Biochemist: The target is the bacterial hydrogenase 3 maturation endopeptidase HyCI.

Its sequence: MRPLIKDLFEPVPGGVTLVITVGNGLRSDDGAGPYIAAKAAEPHPGVALLDAGDKPENVLDKAVSFKPARTIIIDAADFGGQPGDIRLLPEDAIPSNTLTTHTFPLPVVAKMIAEDTGSEIFFIGIQPKSMAFGEGLSDEVRAAADLIVQYISA

The starting minibinder: MSEVDLARDFARQFIRNYRRALETYPLTPEQRRQAERFLAKSERLLRYPDGEVERVIAAAPGPGSPREQARDGRFIASFLDQVE

Folding the sequences together gives this model.
């Protein structure tokens, strides 16, 4: 049985939940991650937050330094849902090709974190409406992002 | 530690991690080219004099001070874009 998305943000006994947001604020709904990171300035005490922008590999050492028990990577992902849908994704369903240039696939970044910390790894995708050049989230994606902000901040 | 020292420390971390990825994981040709590009940028930053590192730090986008951004991960993610 898959966990509910909200449950992933609950405190882990004796551990830290690390949230890593990925995305590009210049590509419409690919800005969901940066939006979440900007809005969730004060995470719940059991939650740490890293805004990785469009280069998640560059925050790897910082992520490891949290010694997380659980790591949640959040990105816009086309999983065939409706705009604003939020889904827990298996590793092989994670698109490596947002229109932003990621030098490593997210599964590679995740493996490096898990190897160095023993952390459980979860991927959360937000279904975009648009990835066109330009700033601003669609209403559907903004609502999804606001919900995740609530989960991080609760 | 100065912000210049912090940026150089991040560049050393980036070099280690990019090399590990290039040596260990199957990357597509495009992913490999991008990793090699950012590896080279990281190596170049280590050769910059202090004033040029300061320019790179100042040009990195983001709210707050570079030290605050580094604590939150934002500076780490953005400043290599400013290295040619």
């Amino acid at each position: 049985m898959r966990p509910l998305i909200k449950d992933l943000f609950e405190p882990v006994p004796g551990g830290v939940t690390l949230v890593i947001t990925v995305g590009n604020g210049l590509r419409s709904d690919d800005g969901a991650g940066p939006y979440i990171a900007a809005k969730a300035a004060e995470p719940h005490p059991g939650v740490a937050l890293l805004d990785a922008g469009d280069k998640p590999e560059n925050v790897l050492d910082k992520a490891v330094s949290f010694k997380p028990a659980r790591t949640i990577i959040i990105d816009a992902a086309d999983f065939g849902g409706q705009p604003g849908d939020i889904r827990l994704l298996p590793e092989d369903a994670i698109p490596s090709n947002t229109l932003t240039t990621h030098t490593f696939p997210l599964p590679v970044v995740a493996k490096m974190i898990a190897e160095d910390t023993g952390s459980e790894i979860f991927f959360i995708g937000i279904q975009p409406k648009s990835m066109a050049f330009g700033e601003g989230l669609s209403d559907e994606v903004r609502a999804a992002a606001d919900l995740i902000v609530q989960y991080i901040s609760a | 530690m100065s912000e210049v020292d912090l940026a150089r420390d991040f560049a050393r971390q980036f070099i280690r991690n990019y090399r590990r990825a290039l040596e260990t994981y199957p990357l597509t040709p495009e992913q490999r080219r991008q990793a090699e590009r950012f590896l080279a940028k990281s190596e170049r930053l280590l050769r910059y004099p202090d004033g040029e590192v300061e320019r790179v730090i100042a040009a990195a986008p983001g709210p707050g001070s570079p030290r605050e951004q580094a604590r939150d991960g934002r500076f780490i993610a953005s400043f290599l874009d400013q290295v040619e």

Structural biologist: Every structure and effect discussed here is computed, not measured.

Biochemist: The binder's Gln31, in helix 2, rests against target Pro105. With Q31E, is the binder predicted to become less sticky?

Structural biologist: Yes, far less sticky in the prediction, so the starting design remains the incumbent. No reliable bound arrangement emerges, which leaves the cause uncertain. A charge may be poorly tolerated beside the nonpolar proline.

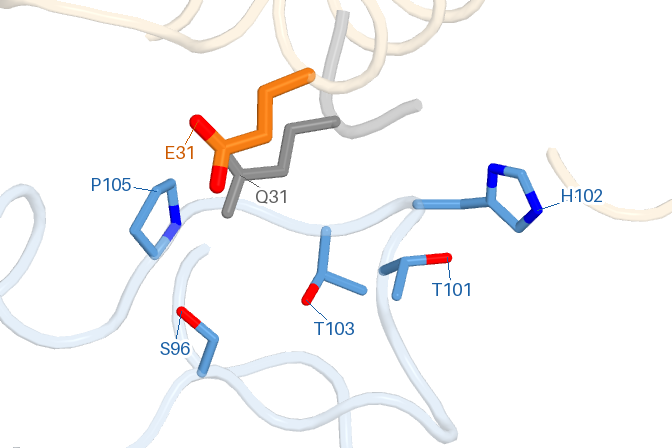
Q31E near target Thr103 and Pro105, with the old side chain gray, the new one orange and target residues blue. Only one of the repeated predictions is pictured each time, with dashes for its possible hydrogen bonds; the discussion ignores those that don't recur across predictions.

Biochemist: Binder Glu54 in helix 3 and Phe75 in a loop make no consistent contact, while loop residue Ala77 grazes target Lys55 and Asn58. What consequence does E54A+F75Y+A77G have?

Structural biologist: Predicted binding becomes much stronger, and this variant is now the incumbent. Tyr75 makes a backbone-to-backbone hydrogen bond with target Asp51, which also gains a salt bridge from binder Arg74. Gly77 only brushes Asn58, but binder Ala70 and Ile76 add backbone hydrogen bonds to target Lys62 and Asn58, respectively. The loop may settle more closely, though no single edit can take the credit.

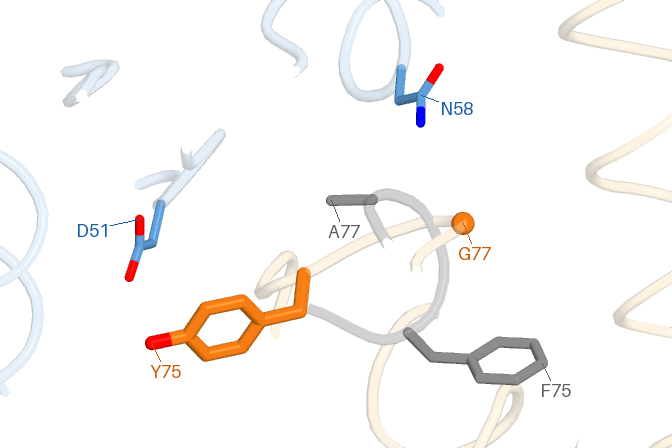
F75Y+A77G with target Asp51 and Asn58, the old binder superimposed on the new pose.

Biochemist: Arg20, in binder helix 1, lies against target Met112 and forms salt bridges with Glu115 and Asp116. Is the R20E variant a stronger binder than the incumbent?

Structural biologist: No, it is predicted to be far weaker, and it cannot be placed on the target with confidence. Glutamate probably meets repulsion from the two carboxylates that attract arginine.

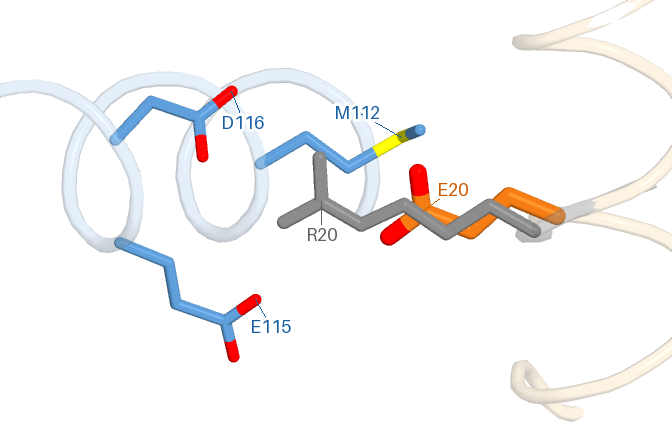
R20E beside target Met112, Glu115 and Asp116.

Biochemist: The binder's loop residue Ile76 touches target Asn58, Val59 and Lys62, besides its backbone bond to Asn58. Does I76T make a better binder?

Structural biologist: No, a much worse one is predicted. Threonine keeps the backbone bond but loses the packing, and binder Ala70 loses its bond to Lys62. Binder Tyr75 picks up Val59 and Lys62, and binder Phe38 reaches Asn58, yet these apparently cannot replace isoleucine's larger nonpolar surface.

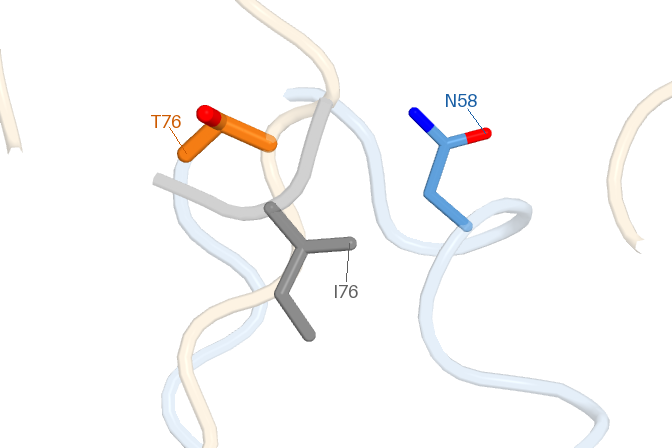
I76T with target Asn58, the old binder superimposed on the new pose.

Biochemist: Back to binder Arg20, with its contacts to target Met112, Glu115 and Asp116. What happens if we go with R20Y?

Structural biologist: Modelled binding gets weaker. Tyrosine still covers Met112 and hydrogen-bonds to Glu115, but a neutral hydroxyl seems an incomplete substitute for the salt bridges.

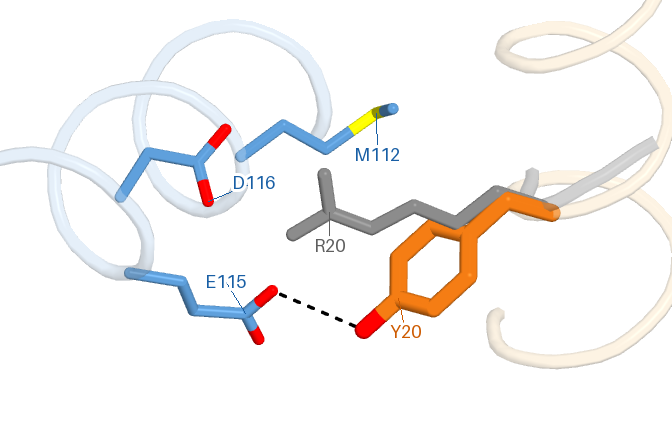
R20Y beside target Met112, Glu115 and Asp116.

Biochemist: Binder Phe14 in helix 1 meets target Asn58, binder Gln34 in helix 2 meets target His102, and binder Pro49 has no lasting contact. Would I regret ordering F14H+Q34D+P49S?

Structural biologist: Probably; predicted binding gets much worse. His14 hydrogen-bonds to Asn58, Asp34 touches target Thr103, and Ser49 stays unengaged. Binder Phe38, Ala70 and Ile76 lose their respective contacts with target Lys55, Lys62 and Val59. That suggests a wider loosening, which this variant cannot pin on any one edit.

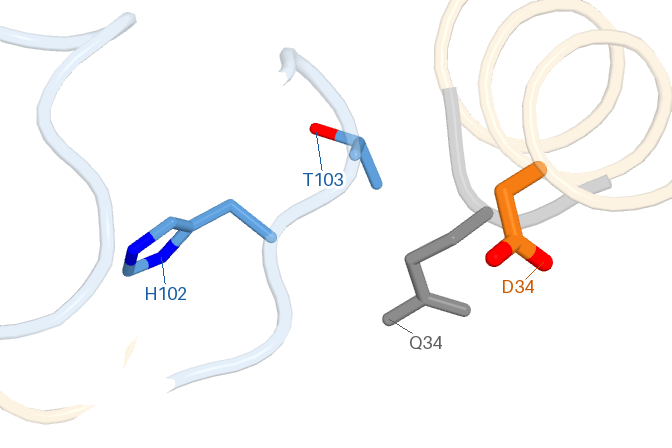
Q34D with target His102 and Thr103.

Biochemist: The binder's Tyr75 pairs its backbone with that of target Asp51. Does Y75N leave the binder less sticky?

Structural biologist: No, it is predicted to be about equally sticky, and the incumbent keeps tyrosine. Asparagine only skims Asp51, so neither the ring nor that particular backbone bond appears essential.

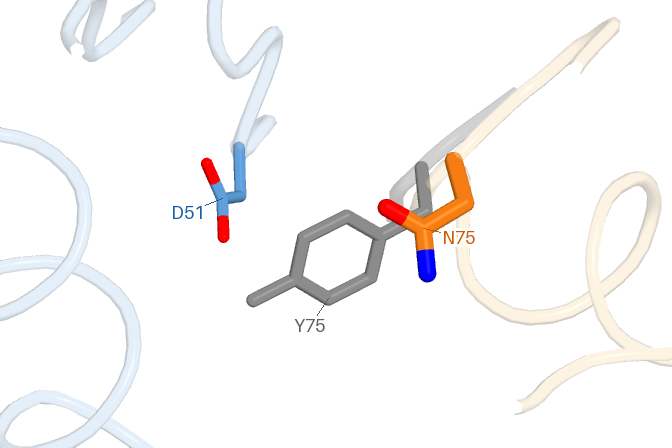
Y75N next to target Asp51.

Biochemist: What consequence does F14H have alone, given that the binder's phenylalanine leans on target Asn58?

Structural biologist: Computed binding becomes much weaker. Histidine still touches Asn58 and adds a hydrogen bond, but binder Leu27, Ala70 and Ile76 lose contacts with target Pro105, Lys62 and Val59, respectively. The more hydrophobic phenyl ring may position the surrounding interface, a role that an extra hydrogen bond would not fill.

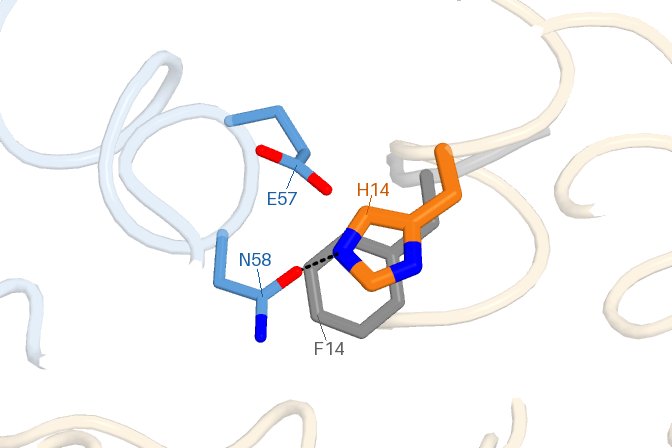
F14H with target Glu57 and Asn58.

Biochemist: Tyr18, in binder helix 1, hydrogen-bonds to target Glu57 and Asn58 and lies against Glu57 and Phe104. Binder Arg20 holds target Met112, Glu115 and Asp116, and binder Arg74 pairs with target Asp51. Is Y18L+R20K+R74S stronger than the incumbent?

Structural biologist: No, it is predicted to be far weaker, with no trustworthy bound structure to inspect. Leucine lacks tyrosine's hydroxyl and serine lacks arginine's charge, so both are plausible costs, but the edits cannot be separated here.

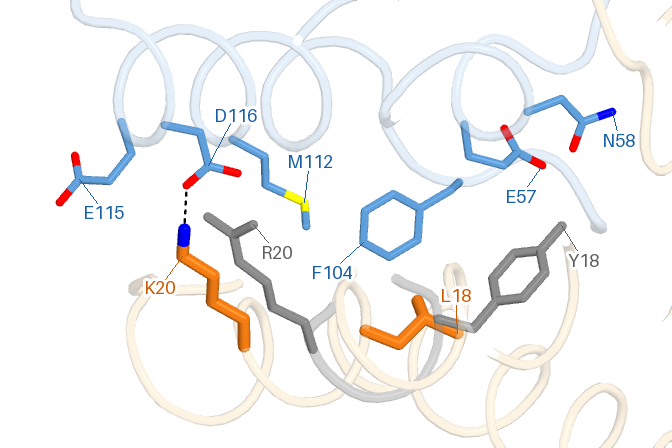
Y18L+R20K with target Glu57, Asn58, Phe104, Met112, Glu115 and Asp116.

Biochemist: Binder Tyr18 and Arg74 have those same partners, and Arg71 in helix 4 just reaches target Lys62. Does Y18D+R71M+R74Q make a better binder?

Structural biologist: No, a much worse one in the prediction, and the binder shifts position. Asp18 keeps only target Phe104, Met71 has no regular partner, and Gln74 touches target Ala52. Binder Phe38 leaves target Lys55, and the backbone bonds from binder Ala70 and Ile76 disappear. Aspartate near target Glu57 may be repelled, though the other edits could contribute.

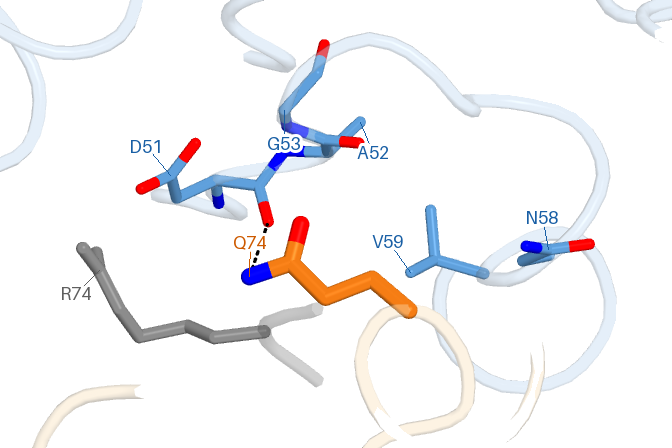
R74Q with target Asp51, Ala52 and Gly53, the old binder superimposed on the new pose.

Biochemist: Arg16, in binder helix 1, forms a salt bridge with target Asp61. What happens with R16Y?

Structural biologist: Predicted binding gets much weaker. Tyrosine finds no stable contact, which suggests that the charge pairing is what makes this position valuable.

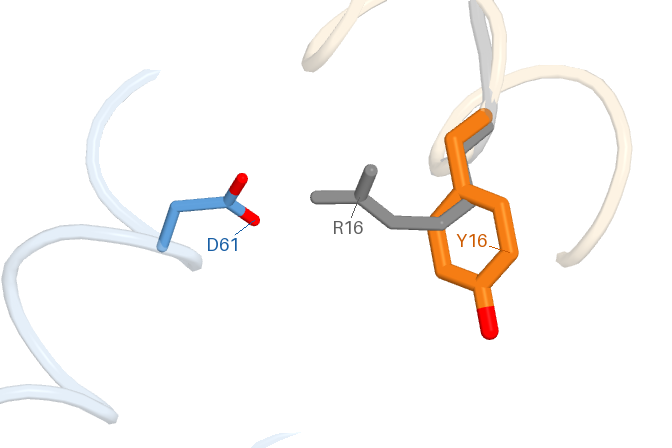
R16Y near target Asp61.

Biochemist: Phe38, in binder helix 2, sits against target Lys55. Is F38R something I'd regret ordering?

Structural biologist: No, it improves predicted binding and joins the incumbent. Arginine keeps the Lys55 contact and adds a salt bridge to target Glu57. That attraction probably outweighs the cost of putting a positive charge near lysine.

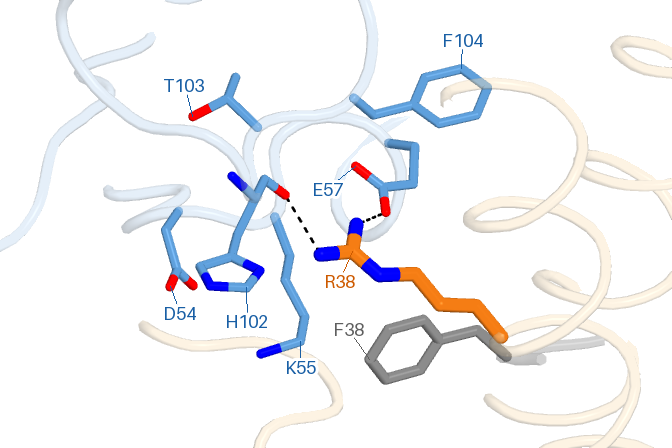
F38R with target Lys55, Glu57 and His102.

Biochemist: The binder's loop residue Tyr25 lies across target Val108, Lys111 and Met112 and hydrogen-bonds to Glu115. With Y25K, is the binder less sticky?

Structural biologist: Yes, much less sticky as modelled. Lysine retains only Val108 and makes no salt bridge with Glu115. A thin, flexible chain seems unable to cover this patch as tyrosine does.

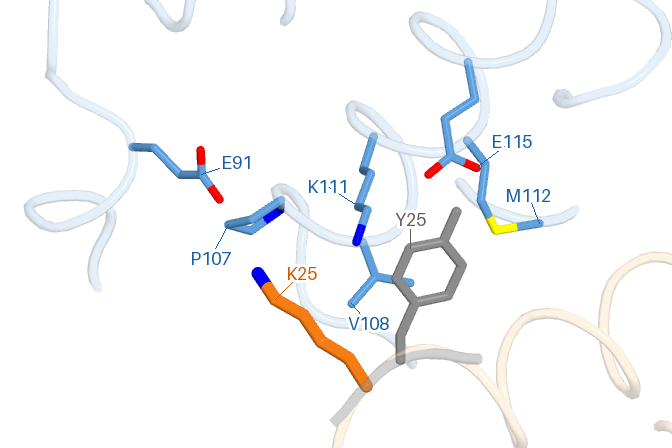
Y25K with target Val108, Lys111, Met112 and Glu115.

Biochemist: In the present incumbent, binder Gln34 makes only glancing contact with target Thr103. What follows from Q34L?

Structural biologist: Binding is predicted to become stronger, so the edit is carried forward. Leucine nestles against Thr103, and neighbouring binder Ala35 now meets target Phe104. A nonpolar side chain likely suits threonine's methyl group and helps helix 2 fit against this target loop.

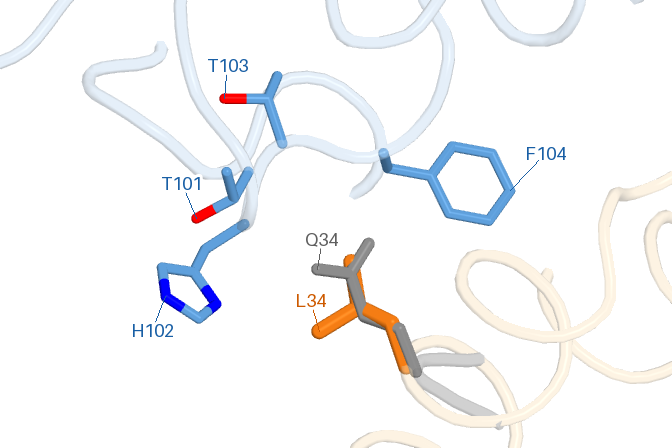
Q34L with target Thr101, His102, Thr103 and Phe104.

Biochemist: Binder Arg20 still touches target Met112 and pairs with Glu115 and Asp116. Is the variant with R20K alone stronger than the incumbent?

Structural biologist: No, the two are predicted to be about equivalent, and arginine stays. Lysine preserves the packing and the salt bridges, so a positive charge on a long chain appears sufficient. This makes it a less likely culprit in Y18L+R20K+R74S.

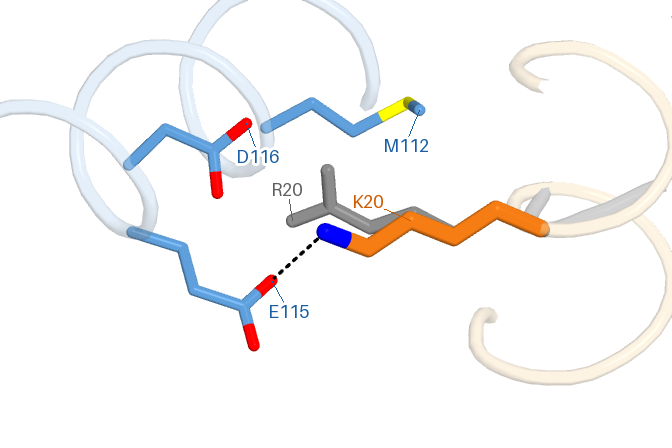
R20K beside target Met112, Glu115 and Asp116.

Biochemist: Consider binder Tyr25 again, on target Val108, Lys111 and Met112 and bonded to Glu115. Does Y25L make a better binder?

Structural biologist: No, a far worse one is expected. Leucine keeps those packing partners but loses the Glu115 bond. Binder Tyr18 also comes off target Phe104, and binder Leu34 off target Thr103. Taken with the lysine variant, this suggests that tyrosine's shape, its hydroxyl or both matter beyond simple hydrophobicity.

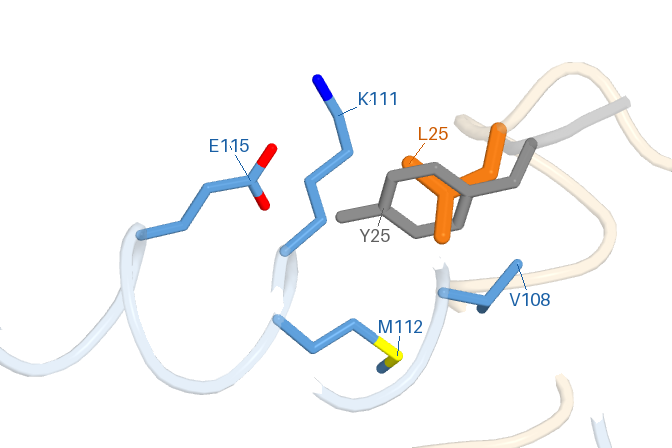
Y25L with target Val108, Lys111, Met112 and Glu115.

Biochemist: Ala21, in binder helix 1, lightly contacts target Phe104, Val108 and Met112. What happens if we go with A21L?

Structural biologist: Computed binding gets weaker. Leucine presses against Phe104 and Met112, and binder Tyr18 gains a hydrogen bond to target Asn58, but binder Asn17 loses Met112. The extra bulk may crowd a region that already fits closely.

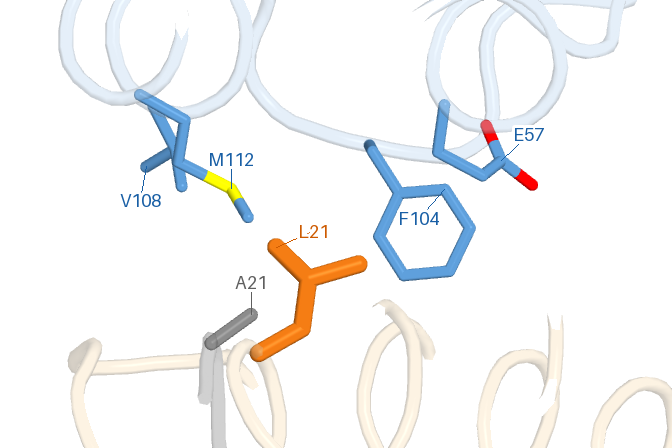
A21L with target Phe104, Val108 and Met112.

Biochemist: And R20A, at the binder arginine that engages target Met112, Glu115 and Asp116: would I regret that order?

Structural biologist: Probably; predicted binding gets worse. Alanine forms no salt bridges and scarcely reaches Met112, which binder Asn17 also loses. As with tyrosine, removing the charge seems to cost less than reversing it.

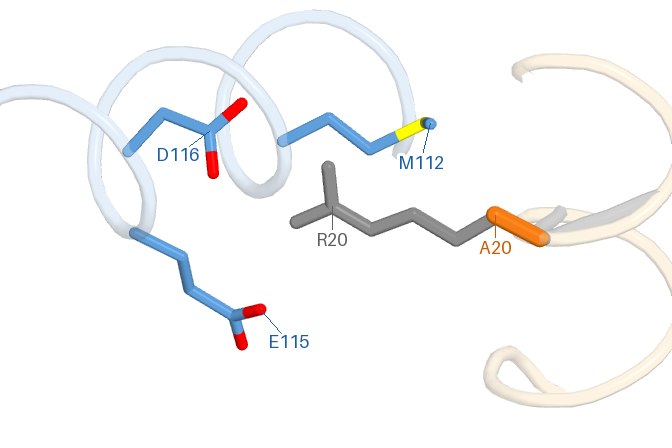
R20A beside target Met112, Glu115 and Asp116.

Biochemist: The binder's loop residue Arg74 now simply rests on target Asp51. Does R74N make the binder less sticky?

Structural biologist: No, it is about equally sticky in the prediction, so the incumbent stands. Asparagine touches Asp51 and hydrogen-bonds to its backbone. Binder Tyr75 gains a bond to Asp51 and binder Tyr18 one to target Asn58, while binder Gly73 loses its backbone pairing with Asp51. These exchanges may roughly cancel.

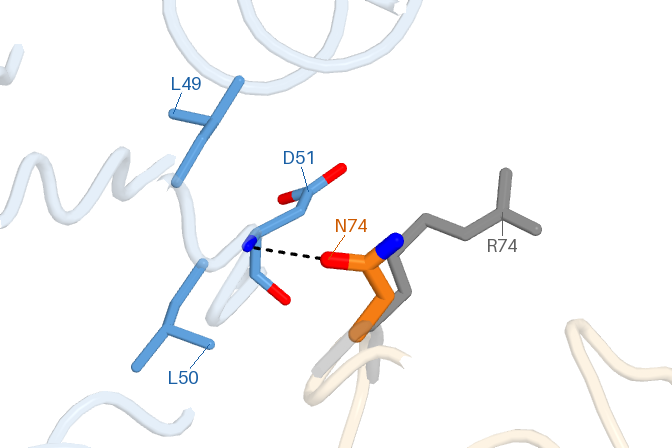
R74N with target Leu49, Leu50 and Asp51.

Biochemist: Which design comes out best overall?

Structural biologist: The one carrying Q34L+F38R+E54A+F75Y+A77G. It is predicted to bind far better than the starting design, with a confidently modelled interface.

Its sequence: MSEVDLARDFARQFIRNYRRALETYPLTPEQRRLAERRLAKSERLLRYPDGEVARVIAAAPGPGSPREQARDGRYIGSFLDQVE

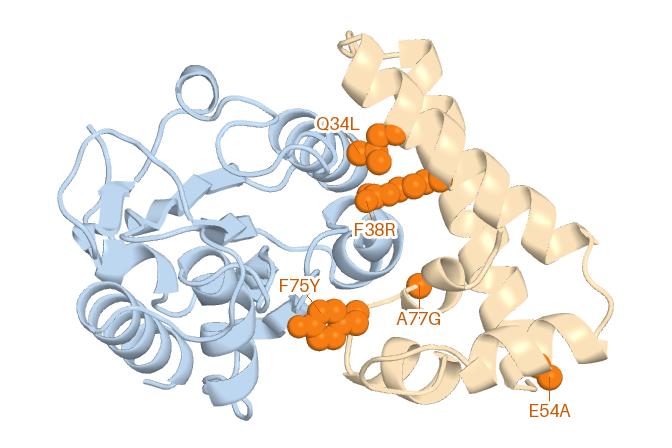
The whole final complex, with the target pale blue, the binder pale orange and side chains that differ from the start as orange spheres.

Biochemist: So what does this target want from a binder?

Structural biologist: The predictions favor positive charges facing its acidic residues: binder Arg16 for target Asp61, binder Arg38 for target Glu57, and arginine or lysine at binder position 20 for target Glu115 and Asp116.

They also favor well-fitted packing, with binder Phe14 on target Asn58, binder Leu34 on target Thr103, and binder Ile76 against target Asn58 and Lys62. Binder Tyr25 both covers the target helix around Met112 and bonds to Glu115. Binder Tyr18 looks worth keeping against target Glu57 and Phe104, although it is only ever changed alongside other residues.

The binder's stretch from Ala70 to Ile76 supplies backbone hydrogen bonds to target Asp51, Asn58 and Lys62, and tolerates asparagine at position 74 or 75.

On the binder, the predictions argue against glutamate at 20 or 31, losing the charge at 16 or 20, more polar replacements at 14 or 76, replacing Tyr25 with leucine or lysine, and enlarging Ala21 to leucine.